# Mutational analysis of an antibody Fv against a Eubacteriales transcriptional repressor

The target is a transcriptional repressor from Eubacteriales, possibly a single domain of it. Its site spans helices, strands and loops, mixing aromatic and aliphatic side chains with charged ones.

Target sequence: MRNTKQKDLILNIVQNSYEHLDAYEIYEEAKKTINNISLGTVYRVLKTLEDTNKIKKLKVNEMYRYDGFTKKHHHFICNKCNKIIDIDDTFDLKFNLKNLEVDDYEIIFTGLCEECRKDKK

Starting Fv: VH: EVQLVESGGGLVKPGGSLKLSCAASGFSLNAYYMSWVRQSPEKRLEWVATIQNVKDISYYPDSVKGRFTISRDNAKNTLYLQMSSLRSDDTAIYYCTRLDIFDLIDDYWGQGTILTVSS VL: DIVVTQSPKFMSTSAGDRVSITCKARQDIDEFLNWYQQKPGQSPKLLIYRATNRHTGVPDRFTGSGSGTDFTLTISSVQSEDVADYFCQQAWSVHPTFGAGTKLELK

The predicted pose of the binder on its target:
């Protein structure tokens, strides 16, 4: 069925990309296989994949990108080029969060990536 | 406090060239997709260019493809539209817009700059 | 490119009236239809996105409805400040296209 082919393709693109693509970038990659795919179809499929917990959506500077890696991990965001880098390191953090029941947390690092730091110097 | 201010419009003869500028403030240009949309004297709206924020990928309708080039200078926080081989039906107000790709909307528009292509 | 056809082209009405503007796409575009308002002398402004969602600050009297090929913008009680041109836009394709517009005037 057409929807199943499109869903499998888009899921594969998101899961095999370490660049955290946005919807337009996913569309460009999908078009290489399904050349008549529409942008609207990509958005509809991405919503379905998110709603069924096959992918996650990340917000970066008012824009959403898609992450096929659903296990707990953290991110670095470059202030200059907006590149997102996975941070797989674990952190030994101590919290004193009085009178709170904490369900989850997220660590986001910001700064300059290696490439942007070299351009500064 | 997002502002988009277009400039560079004017009167050009058919076959001529002109470069429009759009100065952005209140946000970083490299964080957003940006577009140009034009409005004819008959009030018809036509999208004419979009540029991605990270990759140097641009989109154009057939009406301007090969004649118009969208580009950006992140150091100046400025978007450009280079136009060549201009025709009388390119006469329009040219708006710079910020594209919100989450909702597929142009959420901020400039005041526009006028291009007139006439003999 | 996906053609969207907007009607009527002109509408003259009285303050307080309920009015509707239609937009018809030549193919199924799901919910990917936006509405813009352009007041005299101003740039277009977003009213409704994804067929039914009001943009921030848009009064409740503006309602978007429809999906697939047939879409409607309804103004439940027209105010004097609603005198404007209204445009629909499909965003289903990477090449968005606009309707020809509807001019709303008060009698």
């Amino acid at each position: 069925m057409r929807n199943t082919k499109q869903k499998d393709l888009i899921l594969n693109i998101v899961q095999n990309s370490y660049e955290h693509l946005d919807a337009y970038e996913i569309y460009e990659e999908a078009k290489k296989t399904i050349n008549n795919i529409s942008l609207g179809t990509v958005y509809r499929v991405l919503k379905t994949l998110e709603d069924t917990n096959k992918i996650k959506k990340l917000k970066v500077n008012e824009m959403y990108r898609y992450d096929g890696f659903t296990k707990k991990h953290h991110h670095f965001i470059c202030n200059k080029c907006n590149k997102i880098i996975d941070i797989d390191d674990t952190f030994d953090l101590k919290f004193n969060l009085k009178n709170l029941e904490v369900d989850d947390y997220e660590i986001i690092f910001t700064g300059l990536c290696e490439e942007c730091r070299k351009d500064k110097k | 406090e997002v502002q988009l201010v277009e400039s560079g419009g004017g009167l050009v003869k058919p076959g001529g060239s002109l470069k429009l500028s759009c100065a952005a403030s209140g946000f970083s240009l490299n964080a957003y997709y940006m577009s140009w949309v034009r409005q004819s004297p008959e009030k018809r709206l036509e999208w004419v260019a979009t540029i991605q924020n990270v990759k140097d990928i641009s989109y154009y309708p057939d009406s301007v493809k090969g004649r118009f080039t969208i580009s950006r200078d992140n150091a100046k926080n400025t978007l450009y539209l280079q136009m060549s081989s201009l025709r009388s039906d390119d006469t329009a107000i040219y708006y710079c817009t910020r594209l919100d790709i989450f909702d597929l909307i142009d959420d901020y528009w400039g005041q526009g700059t006028i291009l007139t292509v006439s003999s | 490119d996906i053609v969207v056809t907007q009607s009527p082209k002109f509408m003259s009405t009285s303050a307080g009236d309920r009015v509707s503007i239609t937009c018809k796409a030549r193919q199924d575009i799901d919910e990917f239809l936006n509405w813009y308002q352009q007041k005299p002398g101003q740039s277009p402004k977003l009213l409704i996105y994804r067929a039914t969602n009001r943009h921030t600050g848009v009064p409740d009297r503006f309602t978007g409805s429809g999906s697939g090929t047939d879409f409607t913008l309804t103004i439940s009680s027209v105010q004097s400040e609603d005198v404007a041109d209204y445009f629909c836009q499909q965003a289903w394709s990477v090449h968005p296209t606009f309707g020809a517009g509807t001019k709303l005037e008060l009698k």

All structures and binding changes described here are computed, not measured. Numbering is sequential along each chain, not by an antibody scheme. Binder residues are marked VH or VL, and unmarked residues belong to the target. Each mutant is made from and compared with the current lead, initially the starting Fv.

## 1. VH Asn30 to Ser

In CDR-H1, VH Asn30 hydrogen-bonds through its backbone to Asn82, in a target loop. The mutation is predicted to leave binding essentially unchanged and is not kept. Serine preserves that bond and adds another to Asn82, apparently of little value.

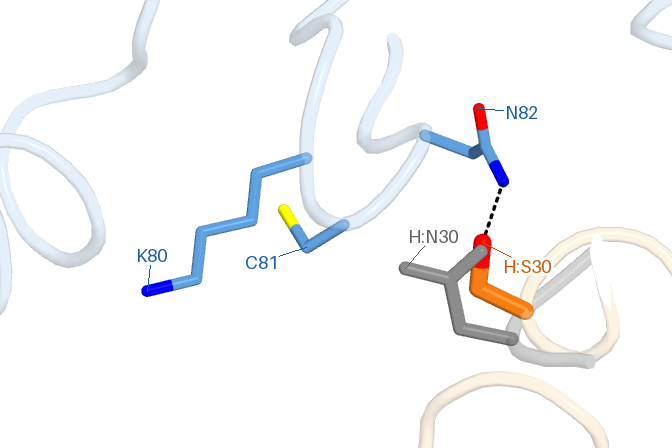
VH Asn30 (gray) to Ser (orange), with target Lys80, Cys81 and Asn82 in blue. Each close-up shows one of several predicted models, with close polar atoms joined by dashes; a bond that most other predictions lack is treated as absent in the text.

## 2. VH Tyr32 to His

VH Tyr32, also in CDR-H1, rests against Glu62. The mutant matches the current lead in silico and is set aside. Histidine only grazes Asn61, Glu62 and Met63, suggesting that the tyrosine's packing contributes little.

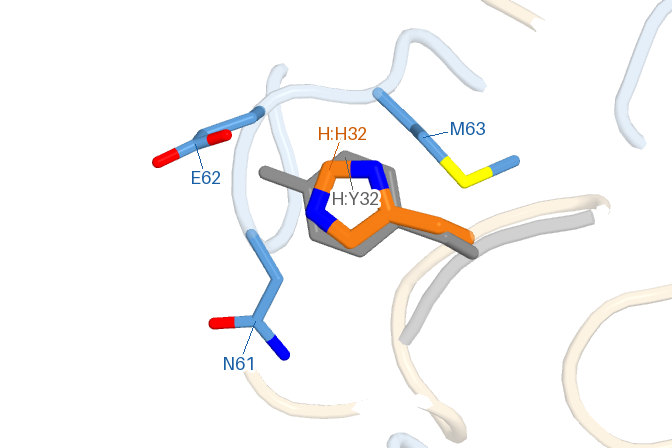
VH Tyr32 to His, with target Asn61, Glu62 and Met63.

## 3. VH Ala31 to Tyr

VH Ala31 in CDR-H1 makes faint contact with Asn61 and Met63. By the score the mutant is comparable, so alanine stays. The new ring lies against Asn61 and Asn82, but covering these polar loop residues seems to bring no net gain.

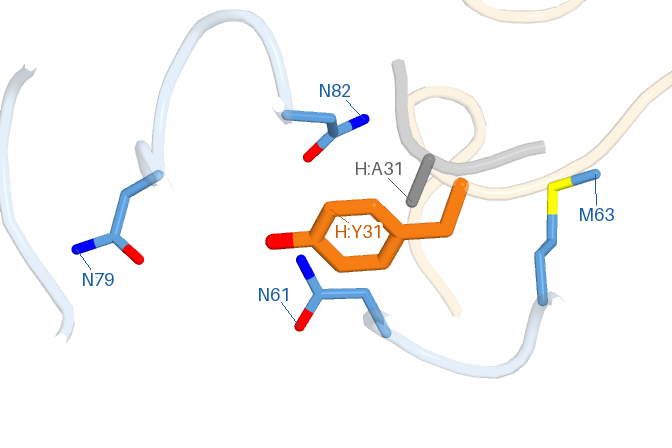
VH Ala31 to Tyr, with target Asn61, Met63, Asn79 and Asn82.

## 4. VH Ala31 to Gln and VH Tyr33 to Phe

Whereas VH Ala31 only brushes the target, VH Tyr33 in the same loop hydrogen-bonds to Asp22 and sits against Asp22, Tyr24 and Met63. The double mutant underperforms in silico and is discarded. It cannot be placed reliably on the target, so its contacts are unknown. Losing the tyrosine hydroxyl, a good partner for a carboxylate, is a plausible cause, but neither mutation is tested alone.

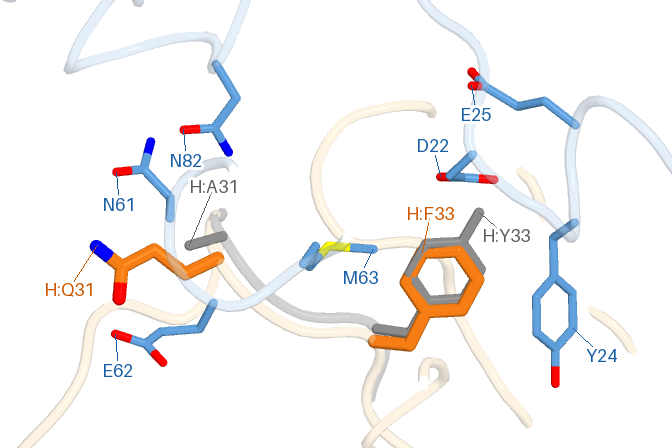
VH Ala31 to Gln and VH Tyr33 to Phe, with target residues including Asp22, Tyr24, Asn61 and Met63.

## 5. VH Phe102 to His

VH Phe102 in CDR-H3 leans on Lys57 and Tyr64. The mutation is predicted to improve binding, and this mutant becomes the current lead. Histidine retains the Tyr64 contact and hydrogen-bonds to Lys57. A polar ring probably suits this charged neighborhood better than a purely hydrophobic one.

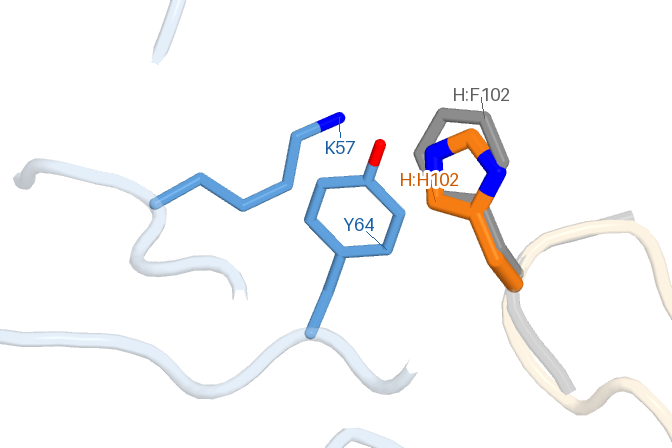
VH Phe102 to His, with target Lys57 and Tyr64.

## 6. VH Val54 to Asn

VH Val54 in CDR-H2 just reaches Cys81. By the model, the mutant is about as likely to bind as the current lead, which stands. Asparagine makes similarly marginal contact, which may explain the indifference to polarity.

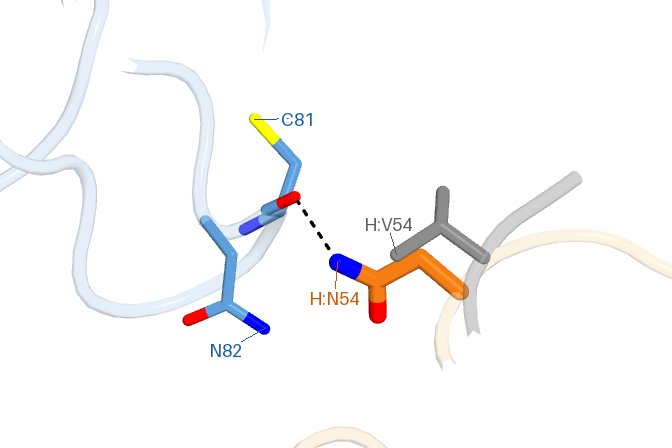
VH Val54 to Asn, with target Cys81 and Asn82.

## 7. VH Asp103 to Tyr

VH Asp103 in CDR-H3 has no persistent contact with the target. Predicted binding stays about level, and the mutation is not retained. Tyrosine finds no partner either, while the hydrogen bond from VH His102 to Lys57 disappears. That bond alone may therefore not account for histidine's advantage.

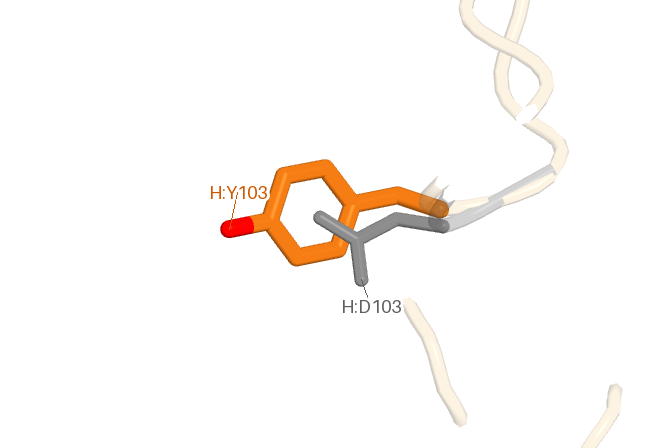
VH Asp103 to Tyr, with no target residue near enough to draw.

## 8. VH Asn53 to Trp and VH Ile101 to Arg

VH Asn53 in CDR-H2 contacts Met63. VH Ile101 in CDR-H3 nestles against Asp22, Tyr24 and Met63, and its backbone hydrogen-bonds to Tyr43. Together the mutations are predicted to impair binding severely, and both are dropped. No dependable bound structure emerges. The larger side chains may crowd the surface around Met63, or arginine may bury a charge, but their effects cannot be separated.

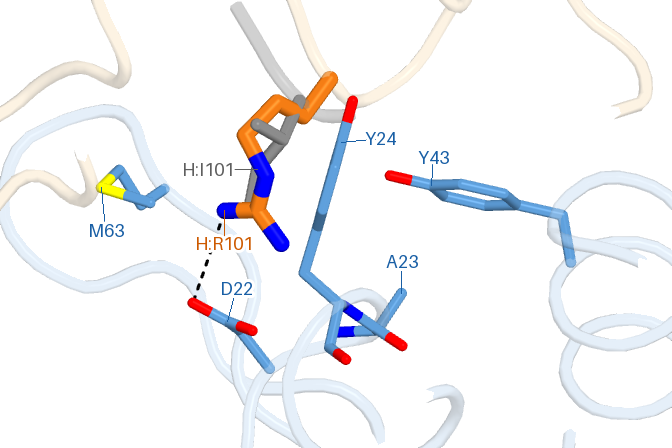
VH Ile101 to Arg, with target Asp22, Ala23, Tyr24, Tyr43 and Met63.

## 9. VH Val54 to Asn and VH His102 to Asp

VH Val54 skims Cys81, while VH His102 hydrogen-bonds to Lys57 and lies against Tyr64. This mutant outperforms the current lead in silico and replaces it, carrying both mutations forward.

VH Asn54 makes no lasting contact. VH Asp102 forms a salt bridge with Lys59, packs against Met63 and Tyr64, and hydrogen-bonds to the Tyr64 backbone. Since the asparagine alone is neutral in mutant 6, aspartate is the likelier source of the gain, although it is not tested separately. Its carboxylate appears to suit both the lysine's charge and the nearby strand backbone.

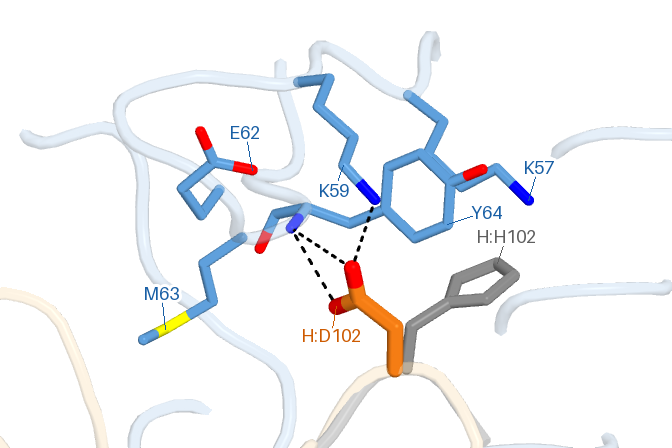
VH His102 to Asp, with target Lys57, Lys59, Glu62, Met63 and Tyr64.

## 10. VH Ala31 to Ser

VH Ala31 lies at the fringe of Asn61 and Met63. The mutation makes no appreciable difference in silico and is left out. Serine only brushes Asn61 and Asn82, so its hydroxyl seems to lack a firm partner.

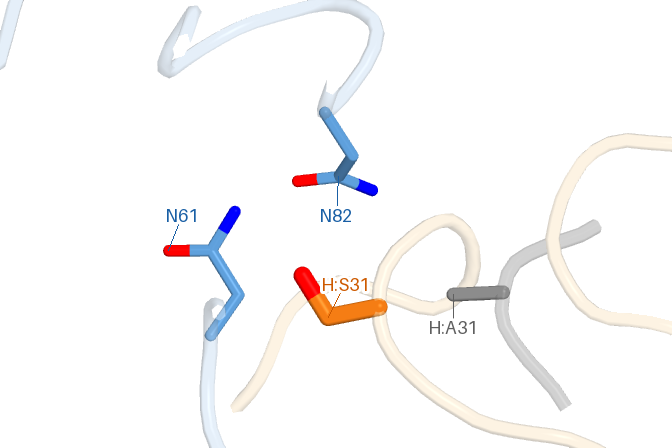
VH Ala31 to Ser, with target Asn61 and Asn82.

## 11. VH Asp102 to Glu

VH Asp102 engages Lys59, Met63 and Tyr64, including the latter's backbone. The mutant is inferior by the score, so aspartate remains. Glutamate still touches Tyr64 but pairs with Lys57 instead of Lys59, losing the Met63 contact and the backbone hydrogen bond. Negative charge alone thus appears insufficient: the extra methylene probably carries the carboxylate past its best position.

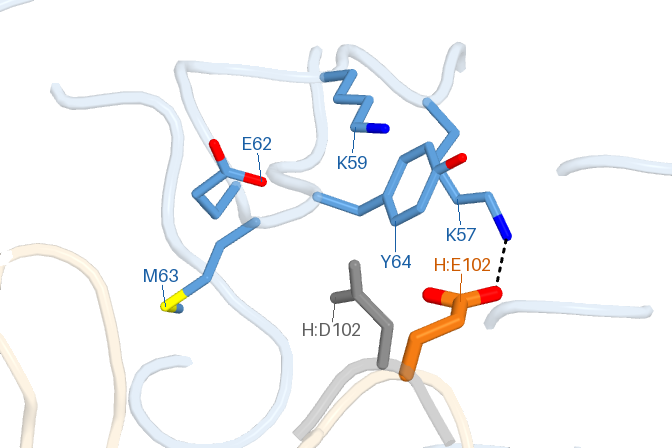
VH Asp102 to Glu, with target Lys57, Lys59, Glu62, Met63 and Tyr64.

## 12. VH Asp103 to Tyr

VH Asp103, now beside VH Asp102, still has no regular target partner. In this background the mutant is roughly equivalent by the score and is not adopted. Tyrosine makes glancing contact with Tyr64, presumably too little to matter.

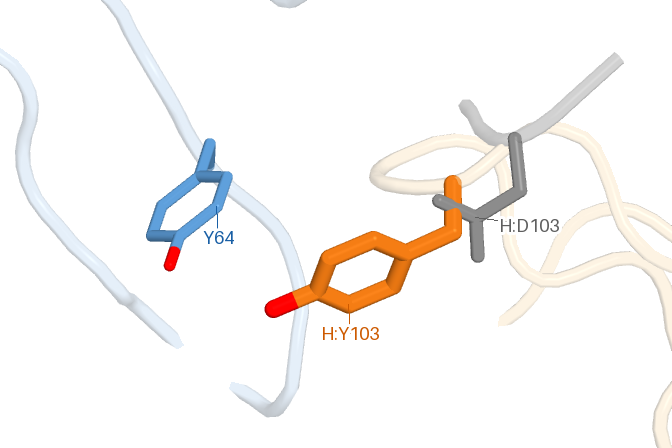
VH Asp103 to Tyr, with target Tyr64.

## 13. VH Tyr32 to Thr

The ring of VH Tyr32 lies against Glu62. The model finds binding about equally likely after the mutation, and the current lead is retained. Threonine has no stable target contact, and VH Asn53 loses its packing against Met63. As with histidine, the tyrosine appears dispensable.

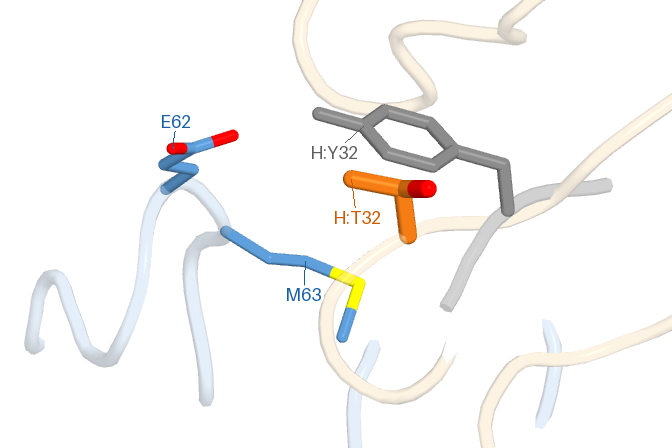
VH Tyr32 to Thr, with target Glu62 and Met63.

## 14. VL Ala91 to Val

VL Ala91 in CDR-L3 makes no sustained contact with the target. By the model the mutant is more likely to bind, and it becomes the current lead. Valine only grazes Leu39, so the contacts do not explain the gain. It might steady the loop bearing VL Trp92.

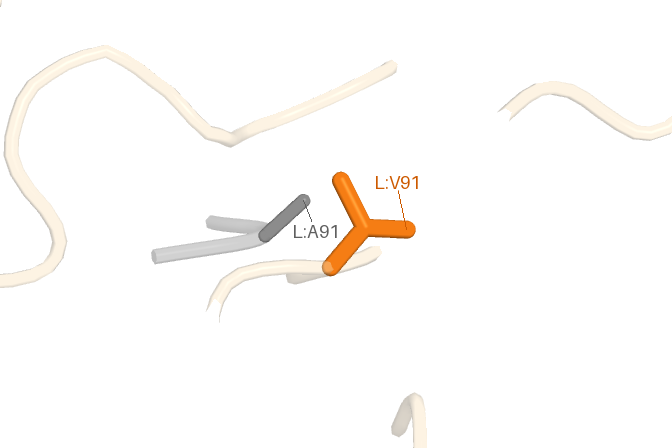
VL Ala91 to Val, with no target residue near enough to draw.

## The final design and what the target favors

The best design is mutant 14, which combines VH Val54 to Asn, VH Phe102 to Asp and VL Ala91 to Val. It far outperforms the starting Fv in silico, and its interface is predicted with confidence.

Final Fv: VH: EVQLVESGGGLVKPGGSLKLSCAASGFSLNAYYMSWVRQSPEKRLEWVATIQNNKDISYYPDSVKGRFTISRDNAKNTLYLQMSSLRSDDTAIYYCTRLDIDDLIDDYWGQGTILTVSS VL: DIVVTQSPKFMSTSAGDRVSITCKARQDIDEFLNWYQQKPGQSPKLLIYRATNRHTGVPDRFTGSGSGTDFTLTISSVQSEDVADYFCQQVWSVHPTFGAGTKLELK

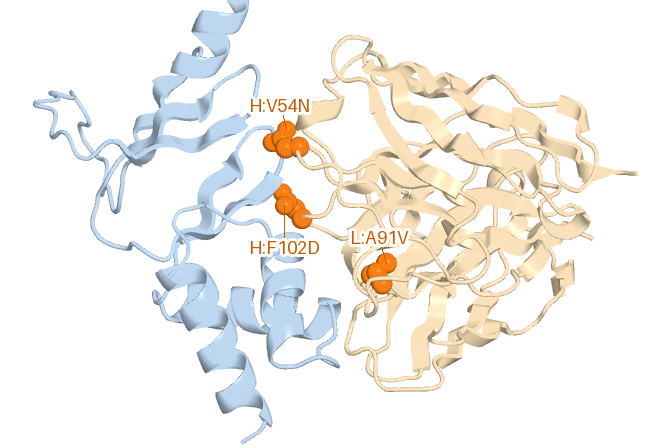
The final complex, with the target pale blue, the binder pale orange and side chains that differ from the start as orange spheres.

The predicted interface centers on Asp22, Tyr24 and Met63, covered by VH Tyr33 and VH Ile101. VH Tyr59, VH Leu104 and VL Val94 add packing around Tyr24. VL Phe32 lies against Gly40 and Tyr43, while VL Trp92 hydrogen-bonds to Ser38 and the backbone of Leu39 and Gly40. Salt bridges join VH Lys55 to Glu19 and Glu25, and VL Asp30 to Arg44. Of these binder residues, only VH Tyr33 and VH Ile101 are probed by mutation.

The predictions favor a short acidic side chain at VH 102, with aspartate preferred to glutamate, histidine or phenylalanine, and valine over alanine at VL 91. They also favor keeping a hydroxyl-bearing aromatic at VH 33 and an aliphatic residue at VH 101, and avoiding added bulk or positive charge at VH 53 and VH 101, although that evidence comes only from double mutants. The single mutations at VH 30, 31, 32, 54 and 103 are tolerated but offer no predicted gain.